A nanobody against the ribosomal silencing factor RsfS

A tryptophan, with its broad aromatic ring, sits on a strand of RsfS from Bacillota, in a site that also includes flexible-looking loops and the end of a helix.

The target sequence: MKETIDAQVKGILETLYDKKALNILAIPVGDKTVLADWFIVCSGRATPQVKALCDELEDKAAGFGLTLRRREGYAEARWIVLDYGDILVHIFHPEERQYYNMEHLWDTDNGTIRYSEQRDAELR

The starting nanobody: QVQLVESGGGLVQPGGRLRLSCAASGFTFGTVFFQWYRQSPGTERELVAAILPGDVLTDYGDSVKGRFTISRDNAKTTVYLEMNSLKPEDTATYYCSAIYNGKNYWGRGTQVTVSS

Predicted complex (target, then binder):
């Protein structure tokens, strides 16, 4: 069963949040690149958590109707990319995230879901 | 100041090959997202290829997949588009684009013409 793109994005965000990923963003990029409609960006605290976030998301993805096309960067676990076609998930070590400044490449003031902040506010 | 300068365009016969170059300056090259676009008269610009920072991932528009390759050389601060098996439909002005600090920067373009 294939779910809608909004439900797939939400499922990924929830999975990452529940697995304690840091600074989770969903950025609509479909008007700027052919790579995807959405970039989902998050951090792990260290490379073991970056791998764990990747593993958890891969375990859950079929339940959202997602099929993995490519996985890059897993062995080093400093920047893992999970390519689900219309959605690219970027899981960073904090140092790599700061260096590449991924979220600032695109104008993140419009349409960006700042999921960690949103969920943290809801739980208070 | 950001500058992008394309080169390598020209006239080529069907089945031929060309290599486009985009010389880039005015930013930290290795952290920038680059794309190639093309446009024929009377049409909208078509996104052809994209490359993430650090060369982590590349992708292509359906019409060129398997025939074109995007790459970058950080030492030369240059982005490339290797075009193989060229068809008349590939005739267009090709533009290099950089996405940096939330803005799209454009070169002036280089003409590619595929004709007998």
């Amino acid at each position: 069963m294939k779910e809608t793109i909004d439900a797939q994005v939400k499922g990924i965000l929830e999975t990452l949040y529940d697995k304690k990923a840091l600074n989770i963003l969903a950025i609509p990029v479909g008007d700027k690149t052919v790579l995807a409609d959405w970039f989902i960006v998050c951090s792990g605290r260290a490379t073991p958590q970056v791998k764990a976030l990747c593993d958890e998301l891969e375990d859950k993805a079929a339940g959202f109707g997602l099929t993995l096309r490519r996985r890059e960067g897993y062995a080093e676990a400093r920047w893992i990319v999970l390519d689900y076609g219309d959605i690219l998930v970027h899981i960073f070590h904090p140092e790599e995230r700061q260096y590449y400044n991924m979220e600032h490449l695109w104008d993140t003031d419009n349409g960006t879901i700042r999921y960690s902040e949103q969920r943290d506010a809801e739980l208070r | 100041q950001v500058q992008l300068v394309e080169s390598g365009g020209g006239l080529v016969q069907p089945g031929g090959r060309l290599r486009l170059s985009c010389a880039a300056s005015g930013f930290t090259f290795g952290t920038v997202f680059f794309q190639w676009y093309r446009q024929s008269p009377g049409t909208e610009r078509e996104l052809v290829a994209a490359i993430l920072p650090g060369d982590v991932l590349t992708d292509y528009g359906d019409s060129v997949k398997g025939r074109f390759t995007i790459s970058r050389d950080n030492a030369k601060t240059t982005v490339y588009l290797e075009m193989n098996s060229l068809k008349p439909e590939d005739t267009a002005t090709y533009y290099c684009s950089a996405i940096y600090n939330g803005k799209n920067y454009w070169g002036r373009g280089t003409q590619v013409t595929v004709s007998s």

All structures and binding outcomes here come from computation, not measurement. Numbering runs sequentially along each chain, without an antibody scheme. Each candidate carries one substitution in the binder and is compared with the incumbent, the best design so far.

How does changing glutamine 35 to histidine, in CDR1, affect the predicted favourability of binding? It goes down. Histidine keeps the hydrogen bond to target Thr33 and adds packing there, but binder Leu52 loses target Trp79. The rigid ring may shift the fit elsewhere.

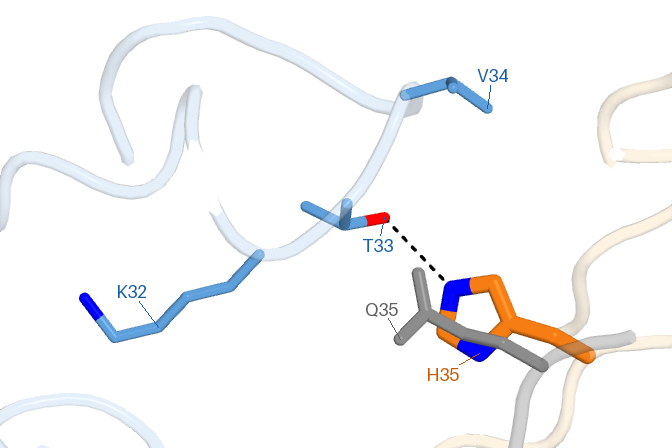
Glutamine 35 to histidine near target Lys32, Thr33 and Val34, with the old side chain gray, the new one orange and target residues blue, as in all close-ups. Here and below, any dashes link polar atoms that lie close in one sampled model; the discussion ignores those that don't recur across predictions.

In your view, does glycine 54 to proline, in CDR2, push predicted affinity up or down? Down. Glycine only grazes target Tyr100, whereas proline rests against both Tyr100 and Trp79. However, binder Leu52 again loses Trp79, so the stiffer backbone may displace a more useful neighbour.

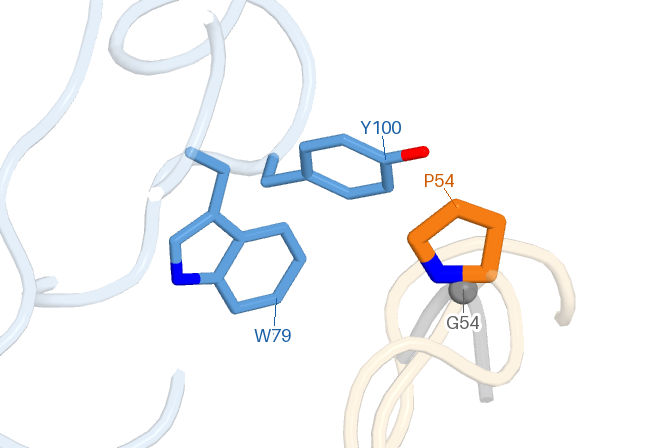
Glycine 54 to proline beside target Trp79 and Tyr100.

Would proline 53 to glycine, in CDR2, make the binder better? Probably not; the prediction is worse. Proline lies against target Trp79 and Tyr100, which glycine scarcely reaches, and binder Thr31, Val56 and Leu57 also lose contacts. The ring likely supplies both a nonpolar surface and a brace for the loop.

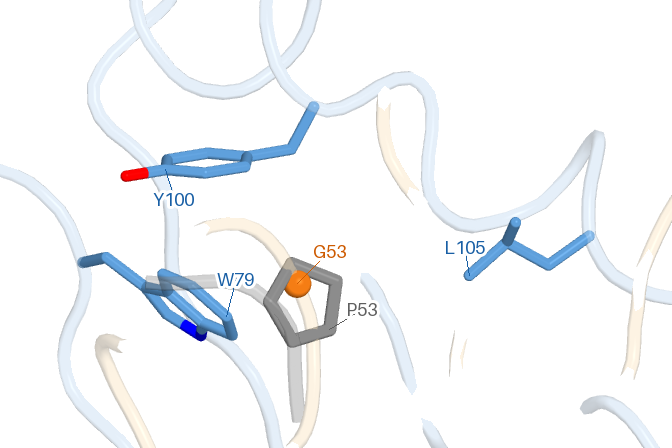
Proline 53 to glycine with target Trp79, Tyr100 and Leu105.

What does leucine 52 to valine, in CDR2, do to the computed favourability of binding? It falls. Both side chains touch target Trp79, so the contacts offer no clear explanation. Valine's shorter reach may fill the space less well.

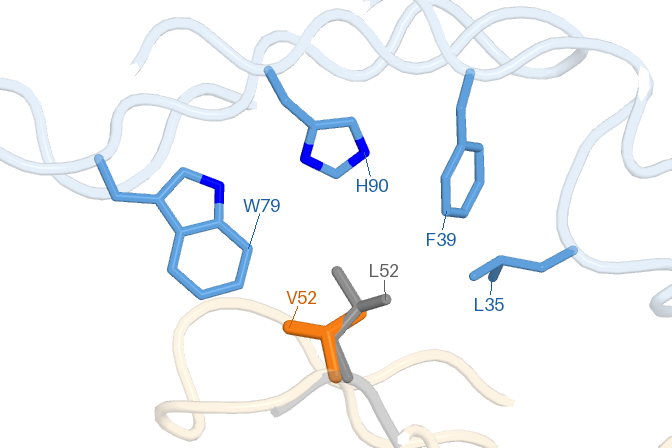
Leucine 52 to valine among target Leu35, Phe39, Trp79 and His90.

Which way would you expect proline 53 to alanine to move affinity? Sharply down, in the model. Proline's packing on target Trp79 and Tyr100 gives way to a complex that cannot be placed reliably. Losing the ring may loosen CDR2, though that does not explain why alanine fares so badly.

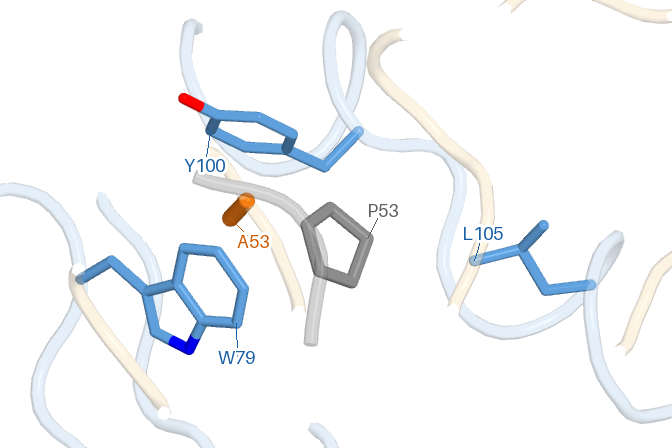
Proline 53 to alanine near target Trp79, Tyr100 and Leu105.

Would phenylalanine 33 to leucine, in CDR1, improve the binder? Probably, yes; it is predicted to bind better. Leucine retains the contacts with target Leu35 and Trp106, while binder Asn101 gains a backbone hydrogen bond with target His104. A smaller hydrophobic side chain may let CDR3 settle closer. This candidate becomes the incumbent.

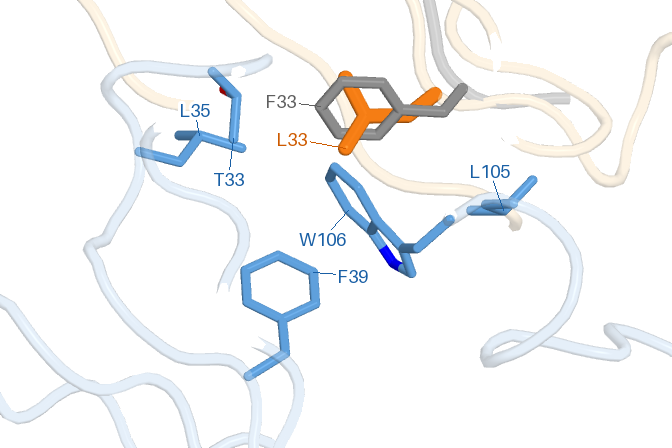
Phenylalanine 33 to leucine among target Leu35, Phe39, Leu105 and Trp106.

How is the modelled favourability of binding affected by glycine 102 to phenylalanine, in CDR3? It goes down. The backbone hydrogen bond with target Leu105 survives, and the ring adds contact with target His104, Trp106 and Asp107. Yet binder Asn101 loses its backbone bond to His104, suggesting that bulk disturbs the pairing of the two loops.

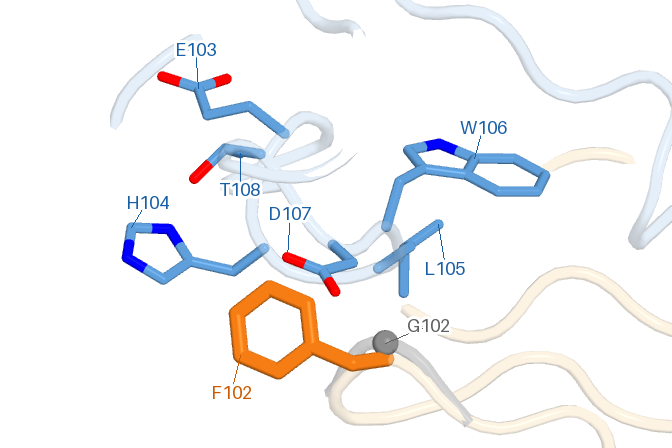
Glycine 102 to phenylalanine alongside target His104, Leu105, Trp106 and Asp107.

Do you think glycine 102 to arginine raises or lowers predicted affinity? It lowers it greatly. Arginine keeps the backbone bond to target Leu105 and touches Asp107, without forming a salt bridge. The bond from binder Asn101 to target His104 again disappears, and binder Ile99 loses target Leu105. This position seems to have little tolerance for large side chains.

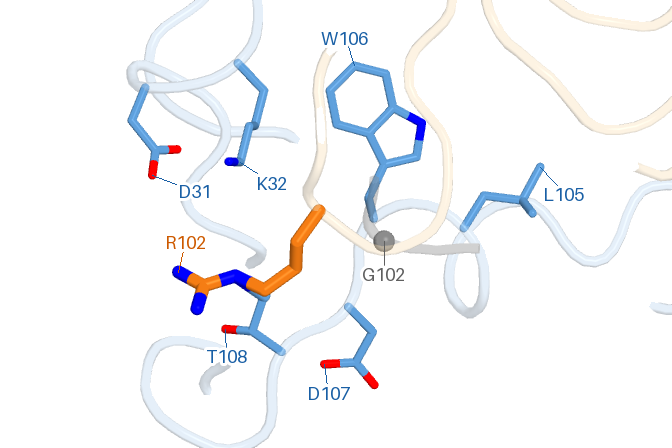
Glycine 102 to arginine near target Leu105, Trp106 and Asp107.

Would isoleucine 99 to tyrosine, in CDR3, give a better binder? Probably not; the prediction is far worse. Isoleucine nestles against target Lys32, Leu105 and Trp106, whereas tyrosine yields no dependable pose. Its long ring may be too big for that space.

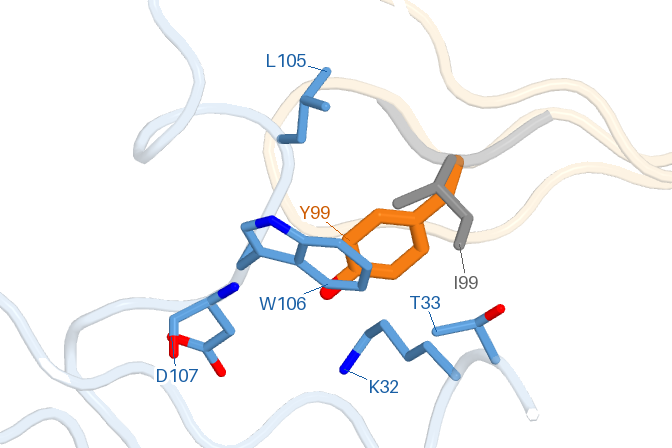
Isoleucine 99 to tyrosine, overlaid on the incumbent's pose, with target Lys32, Leu105 and Trp106.

What happens to the computed favourability of binding on changing proline 53 to arginine? It drops steeply. Arginine touches target Trp79 and hydrogen-bonds to its backbone, but gives up proline's contact with target Tyr100. Neighbouring contacts rearrange, with binder Val56 leaving target Trp79 and Val81 for Glu72. All three replacements suggest that proline's shape matters here.

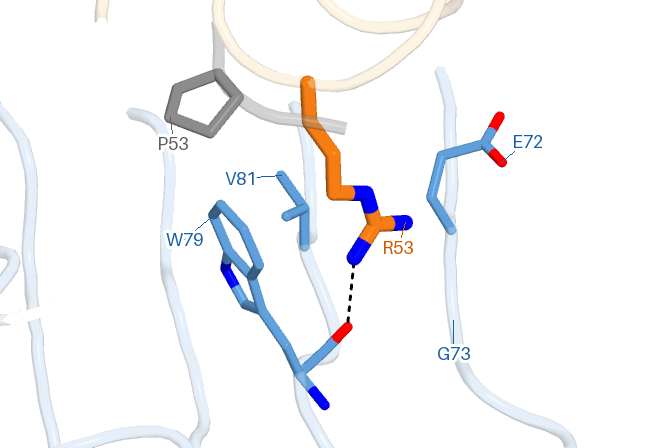
Proline 53 to arginine, with the earlier binder overlaid on the new pose, near target Glu72, Trp79 and Val81.

Would you say aspartate 59 to tryptophan, in CDR2, sends affinity up or down? Down, by prediction. Both residues touch target Leu35, but only aspartate can form the salt bridge with target Arg70. Binder Thr31, Pro53 and Val56 also lose contacts. A negative charge appears to suit this spot better than a large ring.

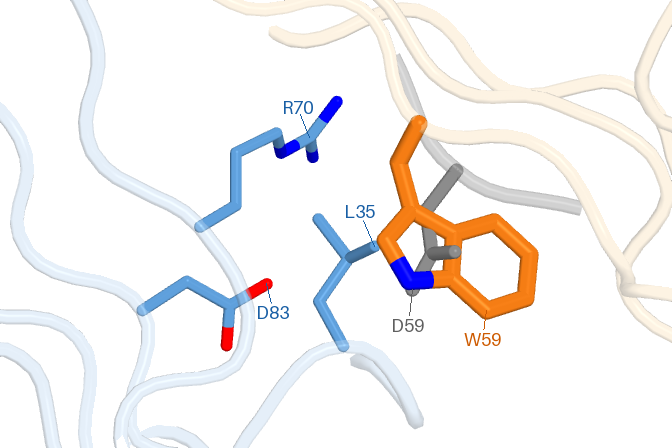
Aspartate 59 to tryptophan beside target Leu35, Arg70 and Asp83.

Is leucine 33 to valine an improvement? Probably not; it looks worse in the model. Leucine reaches target Leu35 and Trp106, while valine merely brushes Leu105 and Trp106, and binder Ile99 loses target Leu105. With phenylalanine also behind leucine, the best fit here seems to be an intermediate size.

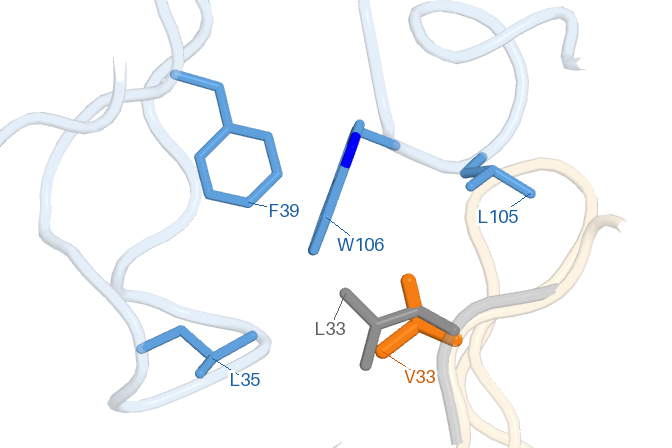
Leucine 33 to valine among target Leu35, Phe39, Leu105 and Trp106.

How does the predicted favourability of binding respond to glycine 54 to phenylalanine? It falls a long way. Glycine hardly meets target Trp79 and Tyr100, and with phenylalanine no credible arrangement emerges. Together with the proline result, this suggests the loop needs glycine's small size or backbone freedom.

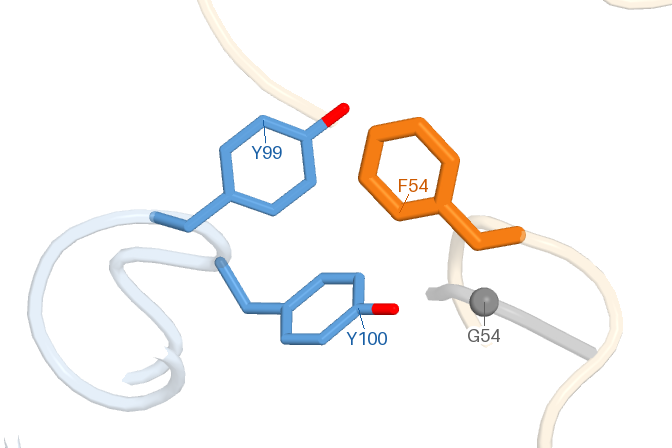
Glycine 54 to phenylalanine near target Tyr99 and Tyr100.

What is your guess for tyrosine 100 to arginine, in CDR3: does predicted affinity go up or down? Up. The binder's tyrosine only skims target Leu105, whereas arginine hydrogen-bonds to the backbone of the target's own Tyr100. Binder Leu33 trades target Leu35 for Leu105, and binder Gln35 bonds to the backbone of target Lys32 as binder Ile99 and Asn104 lose touch with that lysine. The gain may come from the new bond or from this wider resettling. The candidate takes over as incumbent.

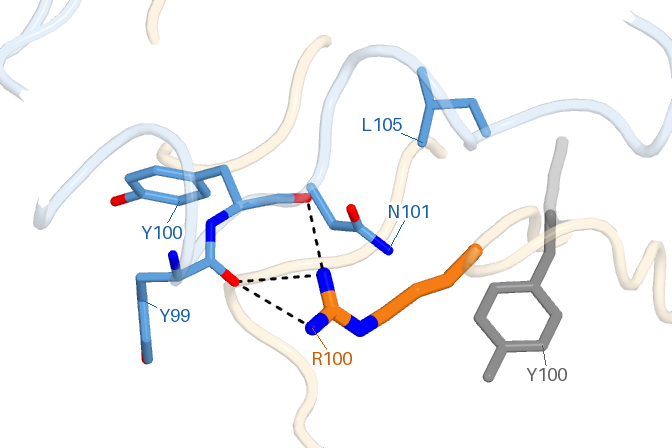
Tyrosine 100 to arginine facing target Tyr99, Tyr100, Asn101 and Leu105.

Would valine 56 to alanine, in CDR2, help the binder? Probably not; it is modelled as far worse. Valine sits against target Glu72, Trp79 and Val81, and the alanine version finds no trustworthy pose. A lone methyl group likely leaves too much of this patch uncovered.

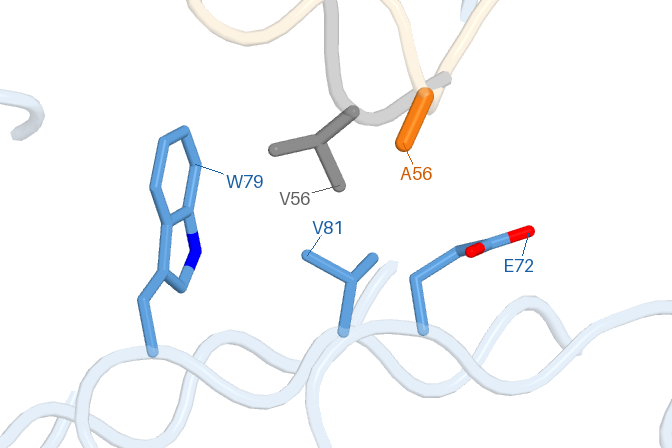
Valine 56 to alanine, overlaid on the incumbent's pose, with target Glu72, Trp79 and Val81.

How does threonine 58 to alanine, in CDR2, alter the computed favourability of binding? It goes up. Both residues hydrogen-bond to target Arg70 through their backbone, so the threonine side chain appears dispensable. The unchanged contacts do not account for the gain. This candidate is the new incumbent.

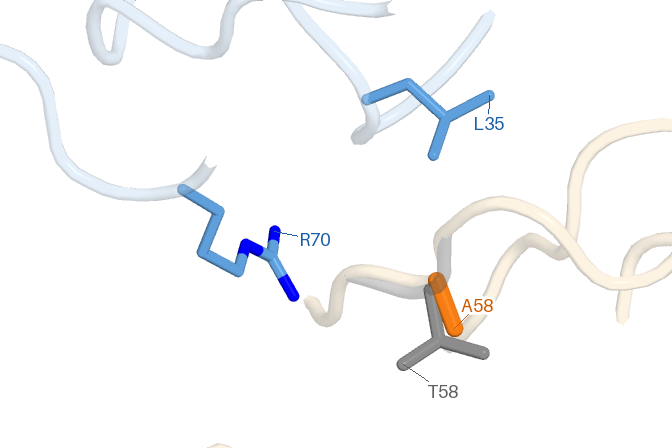
Threonine 58 to alanine near target Leu35 and Arg70.

Would you expect asparagine 101 to aspartate, in CDR3, to push affinity up or down? Neither way, the prediction suggests. Either side chain hydrogen-bonds to the target's Asn101, and the added charge brings no evident advantage. The incumbent stays.

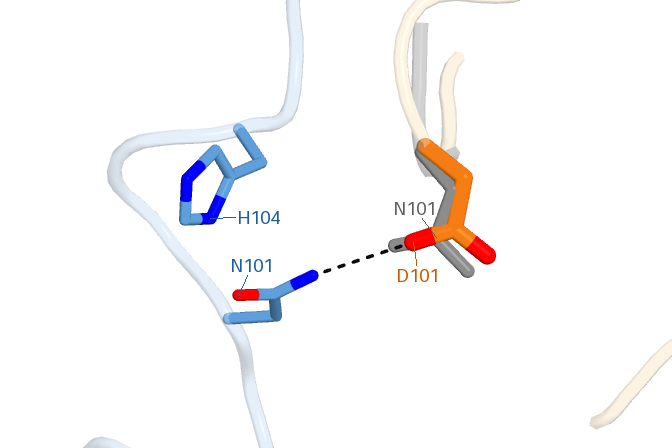
Asparagine 101 to aspartate beside target Asn101 and His104.

The best design overall carries phenylalanine 33 to leucine, tyrosine 100 to arginine and threonine 58 to alanine. It is predicted to bind far better than the starting nanobody, with a confidently modelled interface.

Its sequence: QVQLVESGGGLVQPGGRLRLSCAASGFTFGTVLFQWYRQSPGTERELVAAILPGDVLADYGDSVKGRFTISRDNAKTTVYLEMNSLKPEDTATYYCSAIRNGKNYWGRGTQVTVSS

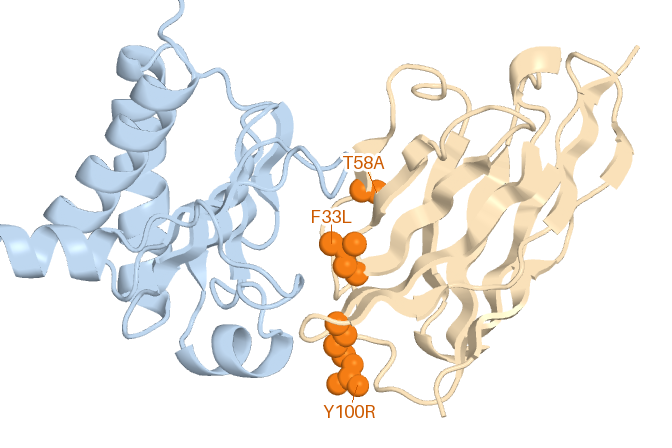
The final complex, with the target pale blue, the binder pale orange and side chains that differ from the start as orange spheres.

The predictions favour a close nonpolar fit around target Trp79, supplied by binder Leu52, Pro53 and Val56, with glycine kept at binder position 54. Target Leu105 and Trp106 are best met by medium-sized aliphatic side chains, binder Leu33 and Ile99, while binder Gly102 pairs its backbone with target His104 and Leu105.

Among polar contacts, the predictions favour aspartate at binder position 59 opposite target Arg69 and Arg70, and glutamine at 35 against target Lys32 and Thr33. Binder position 58 works through its backbone and does well as alanine, and 101 accepts asparagine or aspartate. Arginine is preferred to tyrosine at binder position 100, although its hydrogen bond does not persist in the final model.

The changes to avoid, as modelled, are replacing binder Pro53, shortening Leu33, Leu52 or Val56, removing the charge at 59, and adding bulk at 54, 99 or 102. On this surface, extra local contact often comes at the cost of contacts elsewhere.